# Redesigning a minibinder for a SpoVG family protein

The starting design is a helical minibinder of 91 residues, set against a SpoVG family protein from an unclassified Candidatus Omnitrophota organism.

Target sequence: MRPDQSTTPLSISEVDIIPVKPRNGLIAFASCVVNGQLYLGNIAIHTRLDGSGYRLVFPVKVLPNGKEIQCVPPVTRQAGDRLLEAIVEKFEALIASAKRDEDVASTARQPGGSHGNGSASTP

Starting binder: SFRRALDEAHDRADEILDKLSGKEEDAAWYTFNIILAKFLEGFDFKDLLKELIRMGREKGVSEEVIKELVEIFEYLGEEREAEEAAEAANQ

Modelled complex:
Amino acid sequence: MRPDQSTTPLSISEVDIIPVKPRNGLIAFASCVVNGQLYLGNIAIHTRLDGSGYRLVFPVKVLPNGKEIQCVPPVTRQAGDRLLEAIVEKFEALIASAKRDEDVASTARQPGGSHGNGSASTP
Amino acid sequence: SFRRALDEAHDRADEILDKLSGKEEDAAWYTFNIILAKFLEGFDFKDLLKELIRMGREKGVSEEVIKELVEIFEYLGEEREAEEAAEAANQ
Repeated sequence: MRPDQSTTPLSISEVDIIPVKPRNGLIAFASCVVNGQLYLGNIAIHTRLDGSGYRLVFPVKVLPNGKEIQCVPPVTRQAGDRLLEAIVEKFEALIASAKRDEDVASTARQPGGSHGNGSASTP
Repeated sequence: SFRRALDEAHDRADEILDKLSGKEEDAAWYTFNIILAKFLEGFDFKDLLKELIRMGREKGVSEEVIKELVEIFEYLGEEREAEEAAEAANQ
């Protein structure tokens, strides 16, 4: 019996991904909109050490007066897992698209370095 | 290394959470993620442990689970300090 799961209203949209230099598993930041009404930004994306998946780290901010703003994290594991699913889905789609664009650009540009005239301005 | 310790901390937290359910599972999950985010931002370690305990109790996490979470962060803190000490000694 799982009566508590039938009405969980979590809709994730407008996922945006900004890659960064990898550091201790950190590879990107994400943002999204929850239920069309709440923006969550600065969500860190980490890889697991063995490459088996991803993990989110939610943002923390310090106010100018020294007090800490709580992050705007999900408050349930299920919501956190749903965010992870949506963000990973977008992240992997962007990786696939970027690889395709790189392949197209490589095959479309075959001038062989004929634009080497930049050294003509040498004094 | 700290990267390995961080990955292991994640696995240990998942093992704890997998044994919980309902409101306690959500409370422990929330507490772990908030403290981890602050730890990675470089907040004061002793203050973080105090906050973990206080937040866990306020949200209804059992003392047993709170203790397990504290152990995870003590391990992370020790591994980060050990790595920093090794860097200093090797100058």

The binder's first helix runs past target L49, R48, R55 and R77, offering several aspartates to the arginines. Its second helix covers the target's stretch from P73 to R77 and reaches V57 and V60 on a strand.

All structures and outcomes here are computed, not measured: each verdict reflects a structure prediction model's view of the interface. Every variant is compared with the template, the best design so far, and every change is in the binder.

## 1. What do I34→L and M55→S do?

I34, in the second helix, rests on target P73, while M55, in the third, grazes target Q70. The predicted effect is neutral, and the template stays. L34 only brushes the proline and S55 has no lasting contact, so neither original contact seems essential.

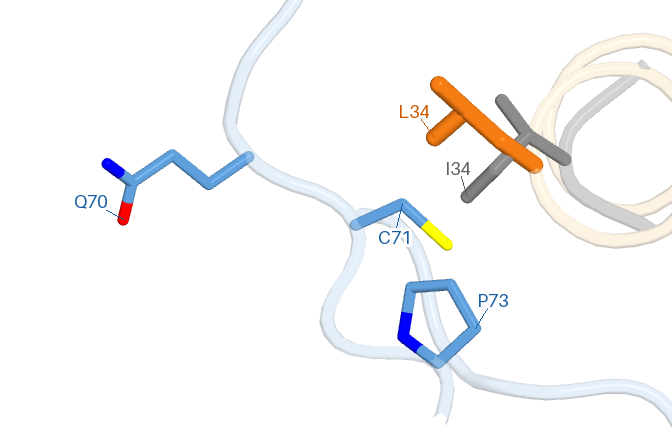
I34→L beside target Q70, C71 and P73, with the old side chain gray, the new one orange and target residues blue. The close-ups each come from a single predicted structure, whose polar contacts are dashed; the text goes by what most predictions agree on, which may be fewer bonds.

## 2. How do D11→S and L36→M fare?

D11 forms a salt bridge with target R48, and L36 has no stable partner on the target. The variant is less likely to bind, by the model, and is dropped. It has no reliable pose, but losing the charge opposite the arginine is a plausible cause.

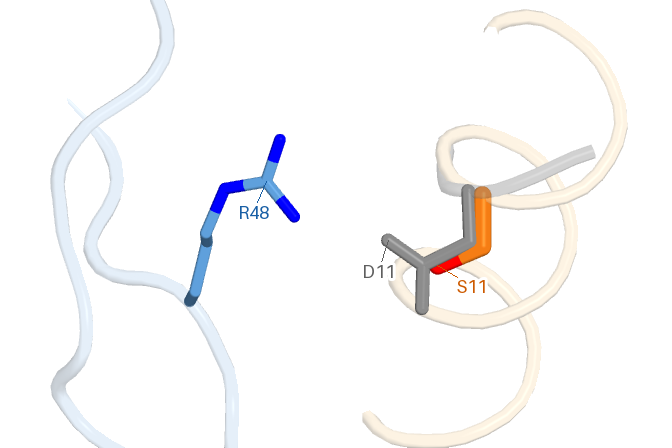
D11→S near target R48, overlaid on the template's pose.

## 3. What follows from R3→Y and W29→Y?

R3 lies against target N24 and L49, and W29 spreads over target F58, P74, T76, R77 and G80. This pair comes out ahead in the prediction and becomes the template. Y3 adds contact with target G25 and hydrogen bonds to the backbone of T47 and R48, which may anchor the first helix. The smaller Y29 keeps target P74, T76 and R77, while binder N33 now meets F58.

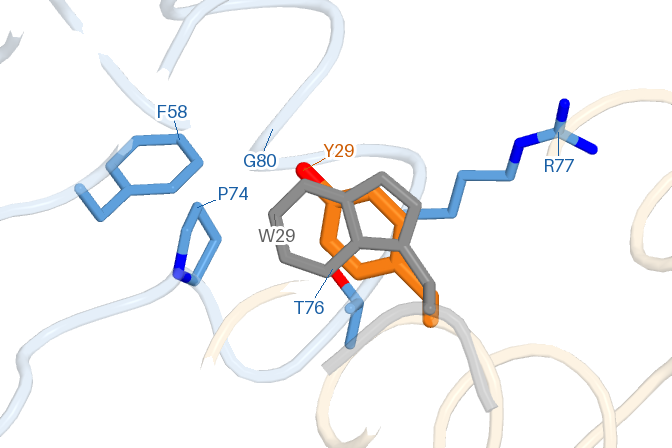
W29→Y among target F58, P74, T76, R77 and G80.

## 4. What about I34→T with E41→A?

In the template's second helix, I34 touches target C71 and P73, and E41 leans on target V60. The predicted effect is strongly positive, and both changes carry forward. T34 hardly reaches P73 and A41 makes no regular contact, so new contacts do not explain the gain. Removing a charge beside a nonpolar valine may help.

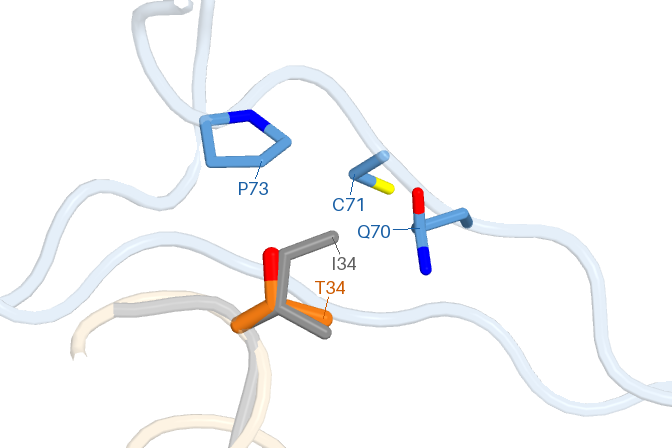
I34→T beside target Q70, C71 and P73.

## 5. How does the model judge Y3→L and K38→G?

Y3 holds the target backbone at T47 and R48, while K38 touches target V60 and pairs with E68. The variant falls far behind in the prediction and is discarded. L3 retains only target L49, G38 touches nothing consistently, and binder N33 leaves target F58. Lost polar contacts at both sites probably matter, and glycine may also loosen the helix.

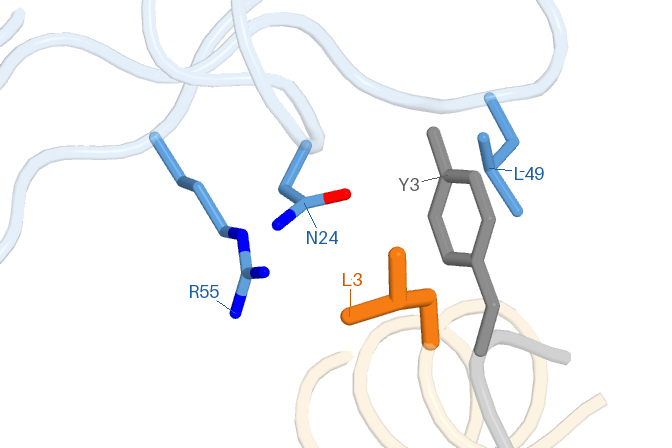
Y3→L near target N24, L49 and R55, with the old binder overlaid on the new pose.

## 6. What happens with D14→E and E25→W?

D14 bridges target R55 and R77, and E25 both lies along R77 and pairs with its charge. By the model, binding becomes much less likely, so the template stands. No dependable pose emerges. Tryptophan removes a charge, and the longer glutamate may fit poorly between the arginines.

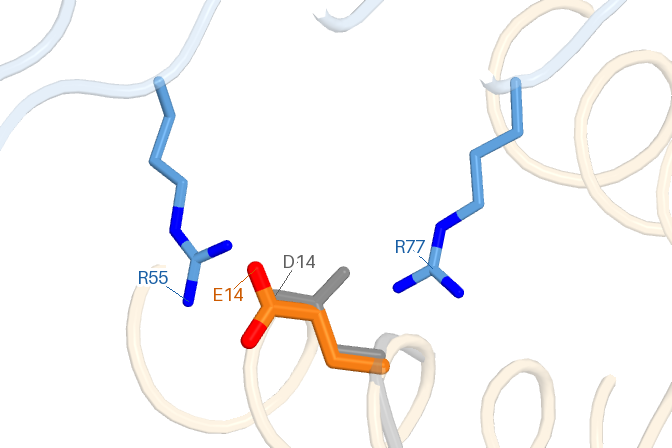
D14→E with target R55 and R77, overlaid on the template's pose.

## 7. Where do D18→S and L36→I lead?

D18 is another salt-bridge partner of target R77, whereas L36 just skims target V57. The predicted effect is strongly negative, and neither change is kept. The model cannot place the binder with confidence. Serine gives up the charge pairing, though a β-branched isoleucine could also disturb the second helix.

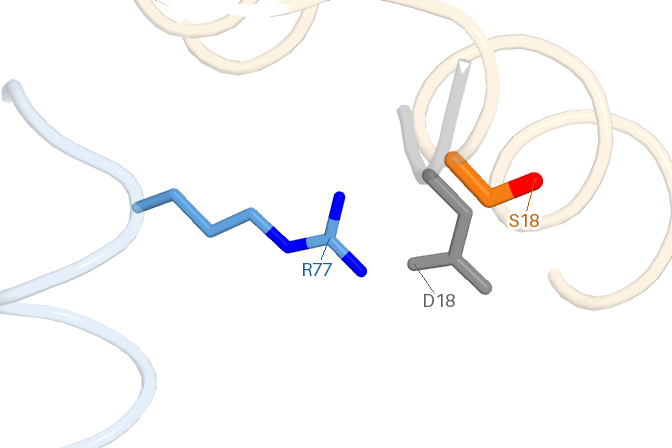
D18→S next to target R77.

## 8. What comes of F2→E, E25→R and L40→K?

F2 touches target N24, E25 pairs with target R77, and L40 sits on target V57. The trio comes out far behind in the prediction and is set aside. Its placement is uncertain, but it would plausibly put like charges together at R77 and a lysine against a nonpolar valine.

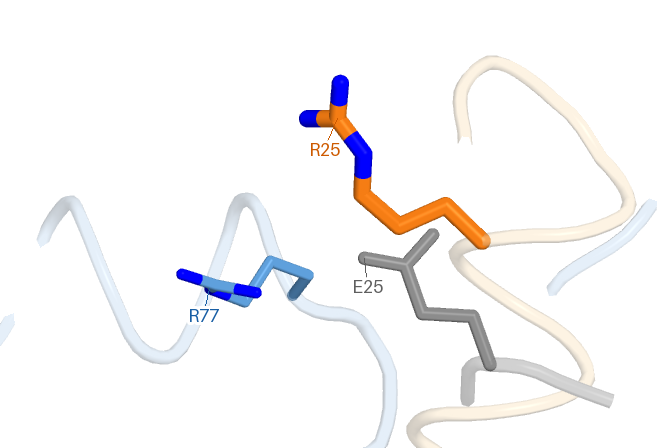
E25→R next to target R77.

## 9. How do D7→W, H10→E and L36→W perform?

D7 pairs with target R48 and touches L49, H10 rests on target R55, and L36 is at the edge of target V57. This variant is far less likely to bind, by the model, and is not adopted. With no trustworthy pose, a lost salt bridge and crowding by two large rings remain guesses.

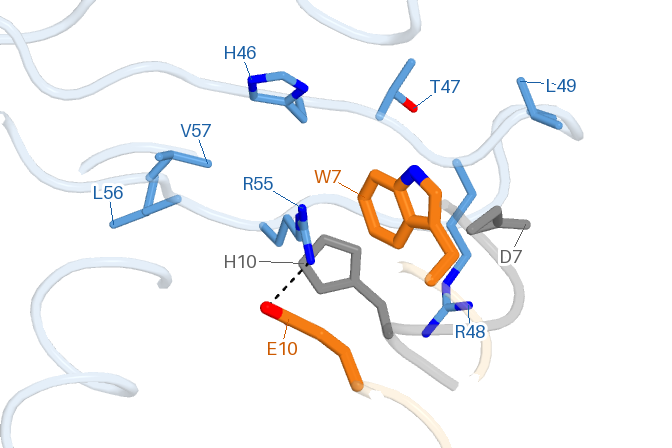
D7→W and H10→E near target H46, R48, L49, R55 and V57.

## 10. What is the effect of D7→V and Y30→H?

D7 again starts beside target R48 and L49, while Y30 covers target P73 and V75. The predicted effect is sharply negative, leaving the template in place. The pose is unresolved. Both replacements of D7 remove its charge, which suggests a role for that salt bridge, although neither comes alone.

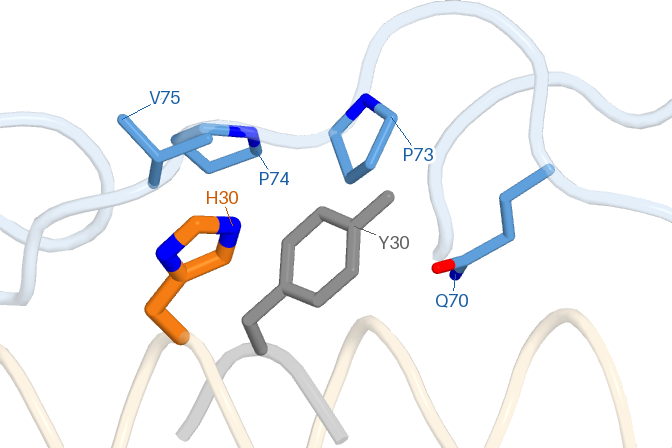
Y30→H beside target Q70, P73, P74 and V75.

## 11. What do L17→Y, E25→D and D26→E bring?

L17 and E25 flank the side chain of target R77, while D26 hydrogen-bonds to its backbone and touches T76. The variant lands far behind in the prediction and is dropped. No convincing pose appears. Since the charges are preserved, side-chain length and bulk probably matter around this arginine too.

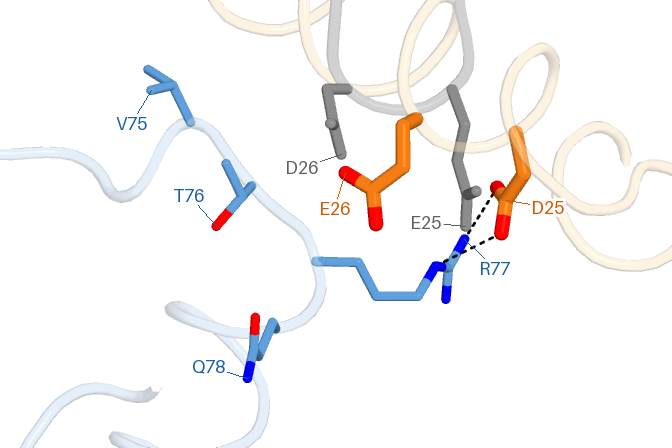
D26→E and E25→D near target V75, T76, R77 and Q78.

## 12. How about R4→H with E25→A?

R4 lies on target L49, and E25 forms its salt bridge with target R77. The model rates this variant much less likely to bind, and the template holds. H4 still touches L49, but A25 loses hold of the target. That points to the glutamate as the likelier loss.

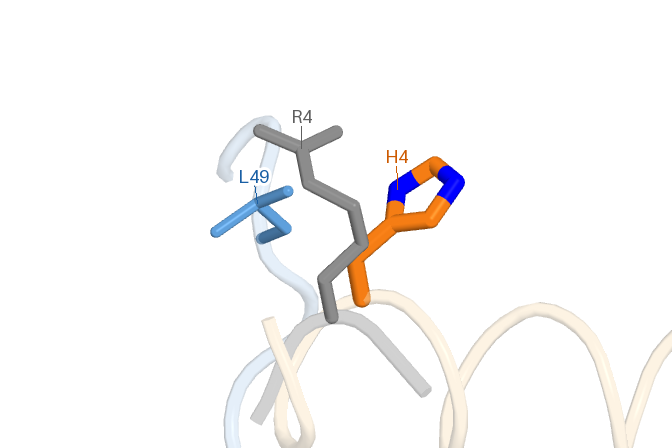
R4→H against target L49.

## 13. What results from H10→K and E25→R?

H10 contacts target R55, and E25 contacts target R77. The predicted effect is heavily negative, so both changes are discarded. The model settles on no firm pose. Each change puts a positive charge where a target arginine lies, making repulsion a reasonable inference.

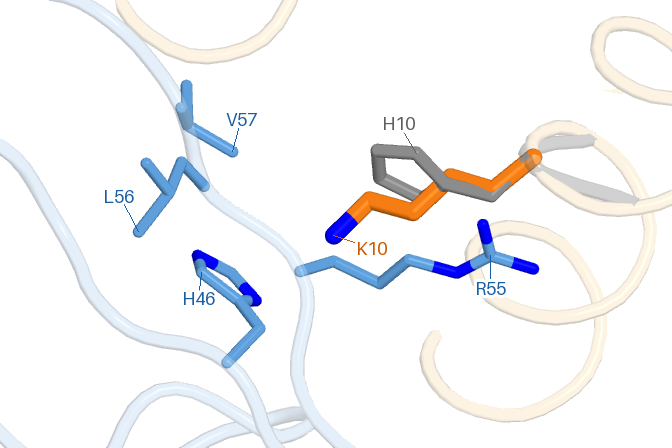
H10→K near target H46, R55, L56 and V57, overlaid on the template's pose.

## 14. How do D26→N and Y29→W compare with the template?

D26 binds the backbone of target R77, and Y29 touches target P74, T76 and R77. The pair comes out behind in the prediction and is not kept. N26 preserves the hydrogen bond, and W29 adds target F58, P73 and G80, so contacts do not explain the decline. Losing negative charge near R77 may contribute, or tyrosine may simply fit better.

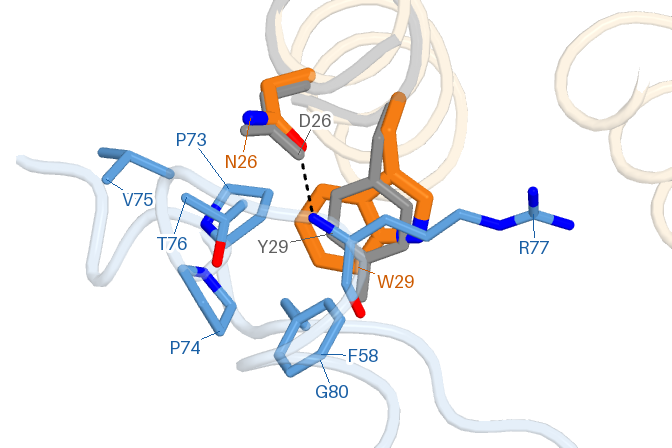
Y29→W and D26→N near target F58, P73, P74, T76, R77 and G80.

## 15. What happens with L40→E and F43→W?

L40 meets target V57, and F43, in a binder loop, lies on target V62 and E68. Binding is far less likely, by the model, and the template remains. The pose is too uncertain to read. As with lysine earlier, a charge at position 40 may suit the valine poorly, though the larger ring could share the blame.

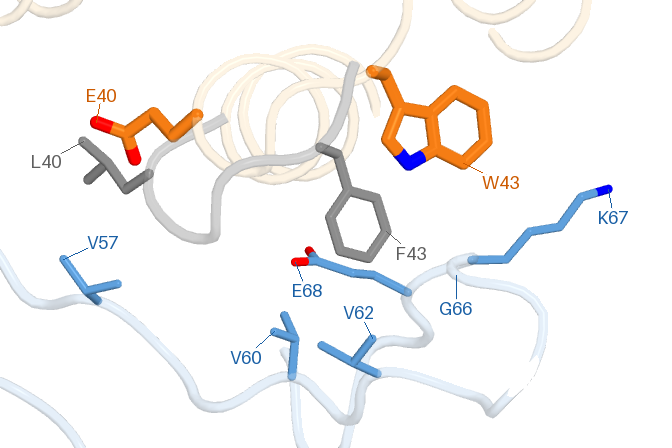
F43→W and L40→E near target V57, V60, V62 and E68.

## 16. Where do H10→W, Y30→E and F45→V lead?

H10 touches target R55, Y30 covers target P73 and V75, and F45, in the third helix, has no persistent target contact. The variant comes out far ahead in the prediction and becomes the template. W10 spans target H46, R55 and V57, E30 keeps only V75, and V45 stays off the interface. Binder K38 gains a hydrogen bond to the backbone of target I69. A broad ring suits both an arginine and a valine, so W10 is a plausible contributor, but no change is isolated.

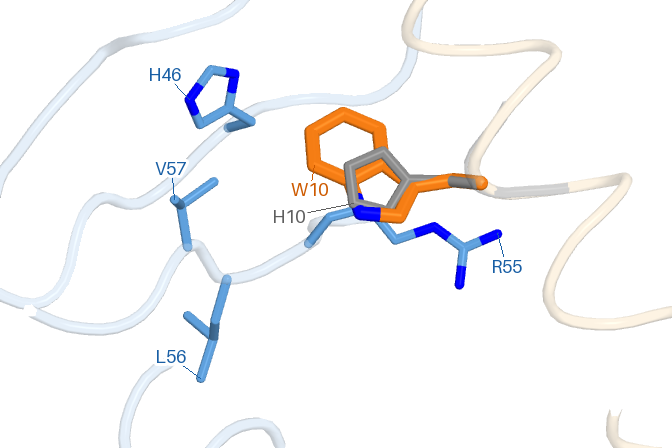
H10→W among target H46, R55, L56 and V57.

## 17. What do S21→G and E30→Y do?

S21 sits in a binder loop with no sustained target contact, and E30 touches target V75. The predicted effect is negative, so the template is unchanged. Y30 regains target P73 and binder K38 meets V60, which leaves the decline unexplained by contacts. Glutamate may suit this arginine-rich target better, or glycine may make the loop too flexible.

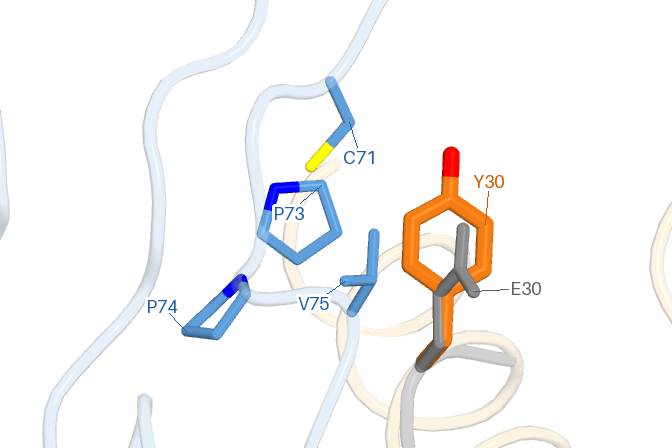
E30→Y beside target C71, P73, P74 and V75.

## 18. How do Y3→T, D18→E and Y29→H fare?

Y3 hydrogen-bonds to target T47 and R48, D18 pairs with target R77, and Y29 covers target P74, T76, R77 and G80. The variant is less likely to bind, by the model, and is dropped. T3 loses the backbone bonds, E18 loses the salt bridge, and H29 keeps only R77. Binder D14 and L17 also leave R77 and W10 leaves target V57, suggesting a general loosening.

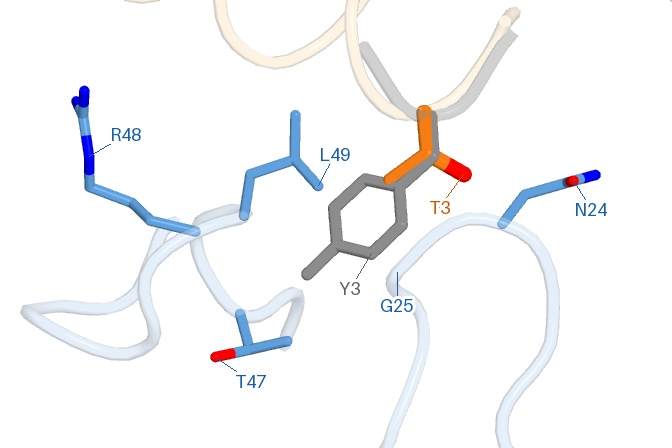
Y3→T near target N24, G25, T47, R48 and L49.

## What this target wants

The best design overall is variant 16, which carries R3→Y, H10→W, W29→Y, Y30→E, I34→T, E41→A and F45→V. It comes out far ahead of the start in the prediction, with a confidently modelled interface.

Final binder: SFYRALDEAWDRADEILDKLSGKEEDAAYETFNTILAKFLAGFDVKDLLKELIRMGREKGVSEEVIKELVEIFEYLGEEREAEEAAEAANQ

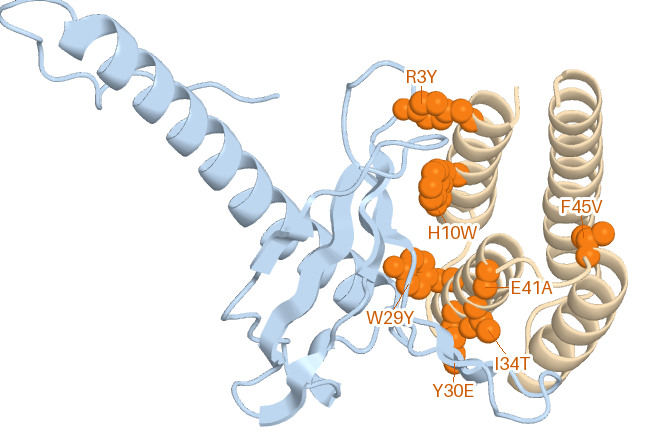
The final complex, with the target pale blue, the binder pale orange and side chains that differ from the start as orange spheres.

The predictions favor acidic side chains facing the target's arginines: binder D7 and D11 at R48, D11 and D14 at R55, and D14, D18 and E25 at R77, with D26 holding that residue's backbone. Every variant that replaces E25 falls far behind in the model, even with aspartate.

They also favor well-placed aromatic residues: binder Y3 by the target's T47–L49 backbone, W10 over H46, R55 and V57, and Y29 along P74, T76 and R77. A nonpolar residue at binder position 40 appears to suit target V57, while small side chains serve at 34 and 41.

The predictions argue against removing or resizing the acids, placing positive charges opposite the arginines, and adding bulk merely to gain contacts. Because changes always come in groups, each single-position preference remains an inference.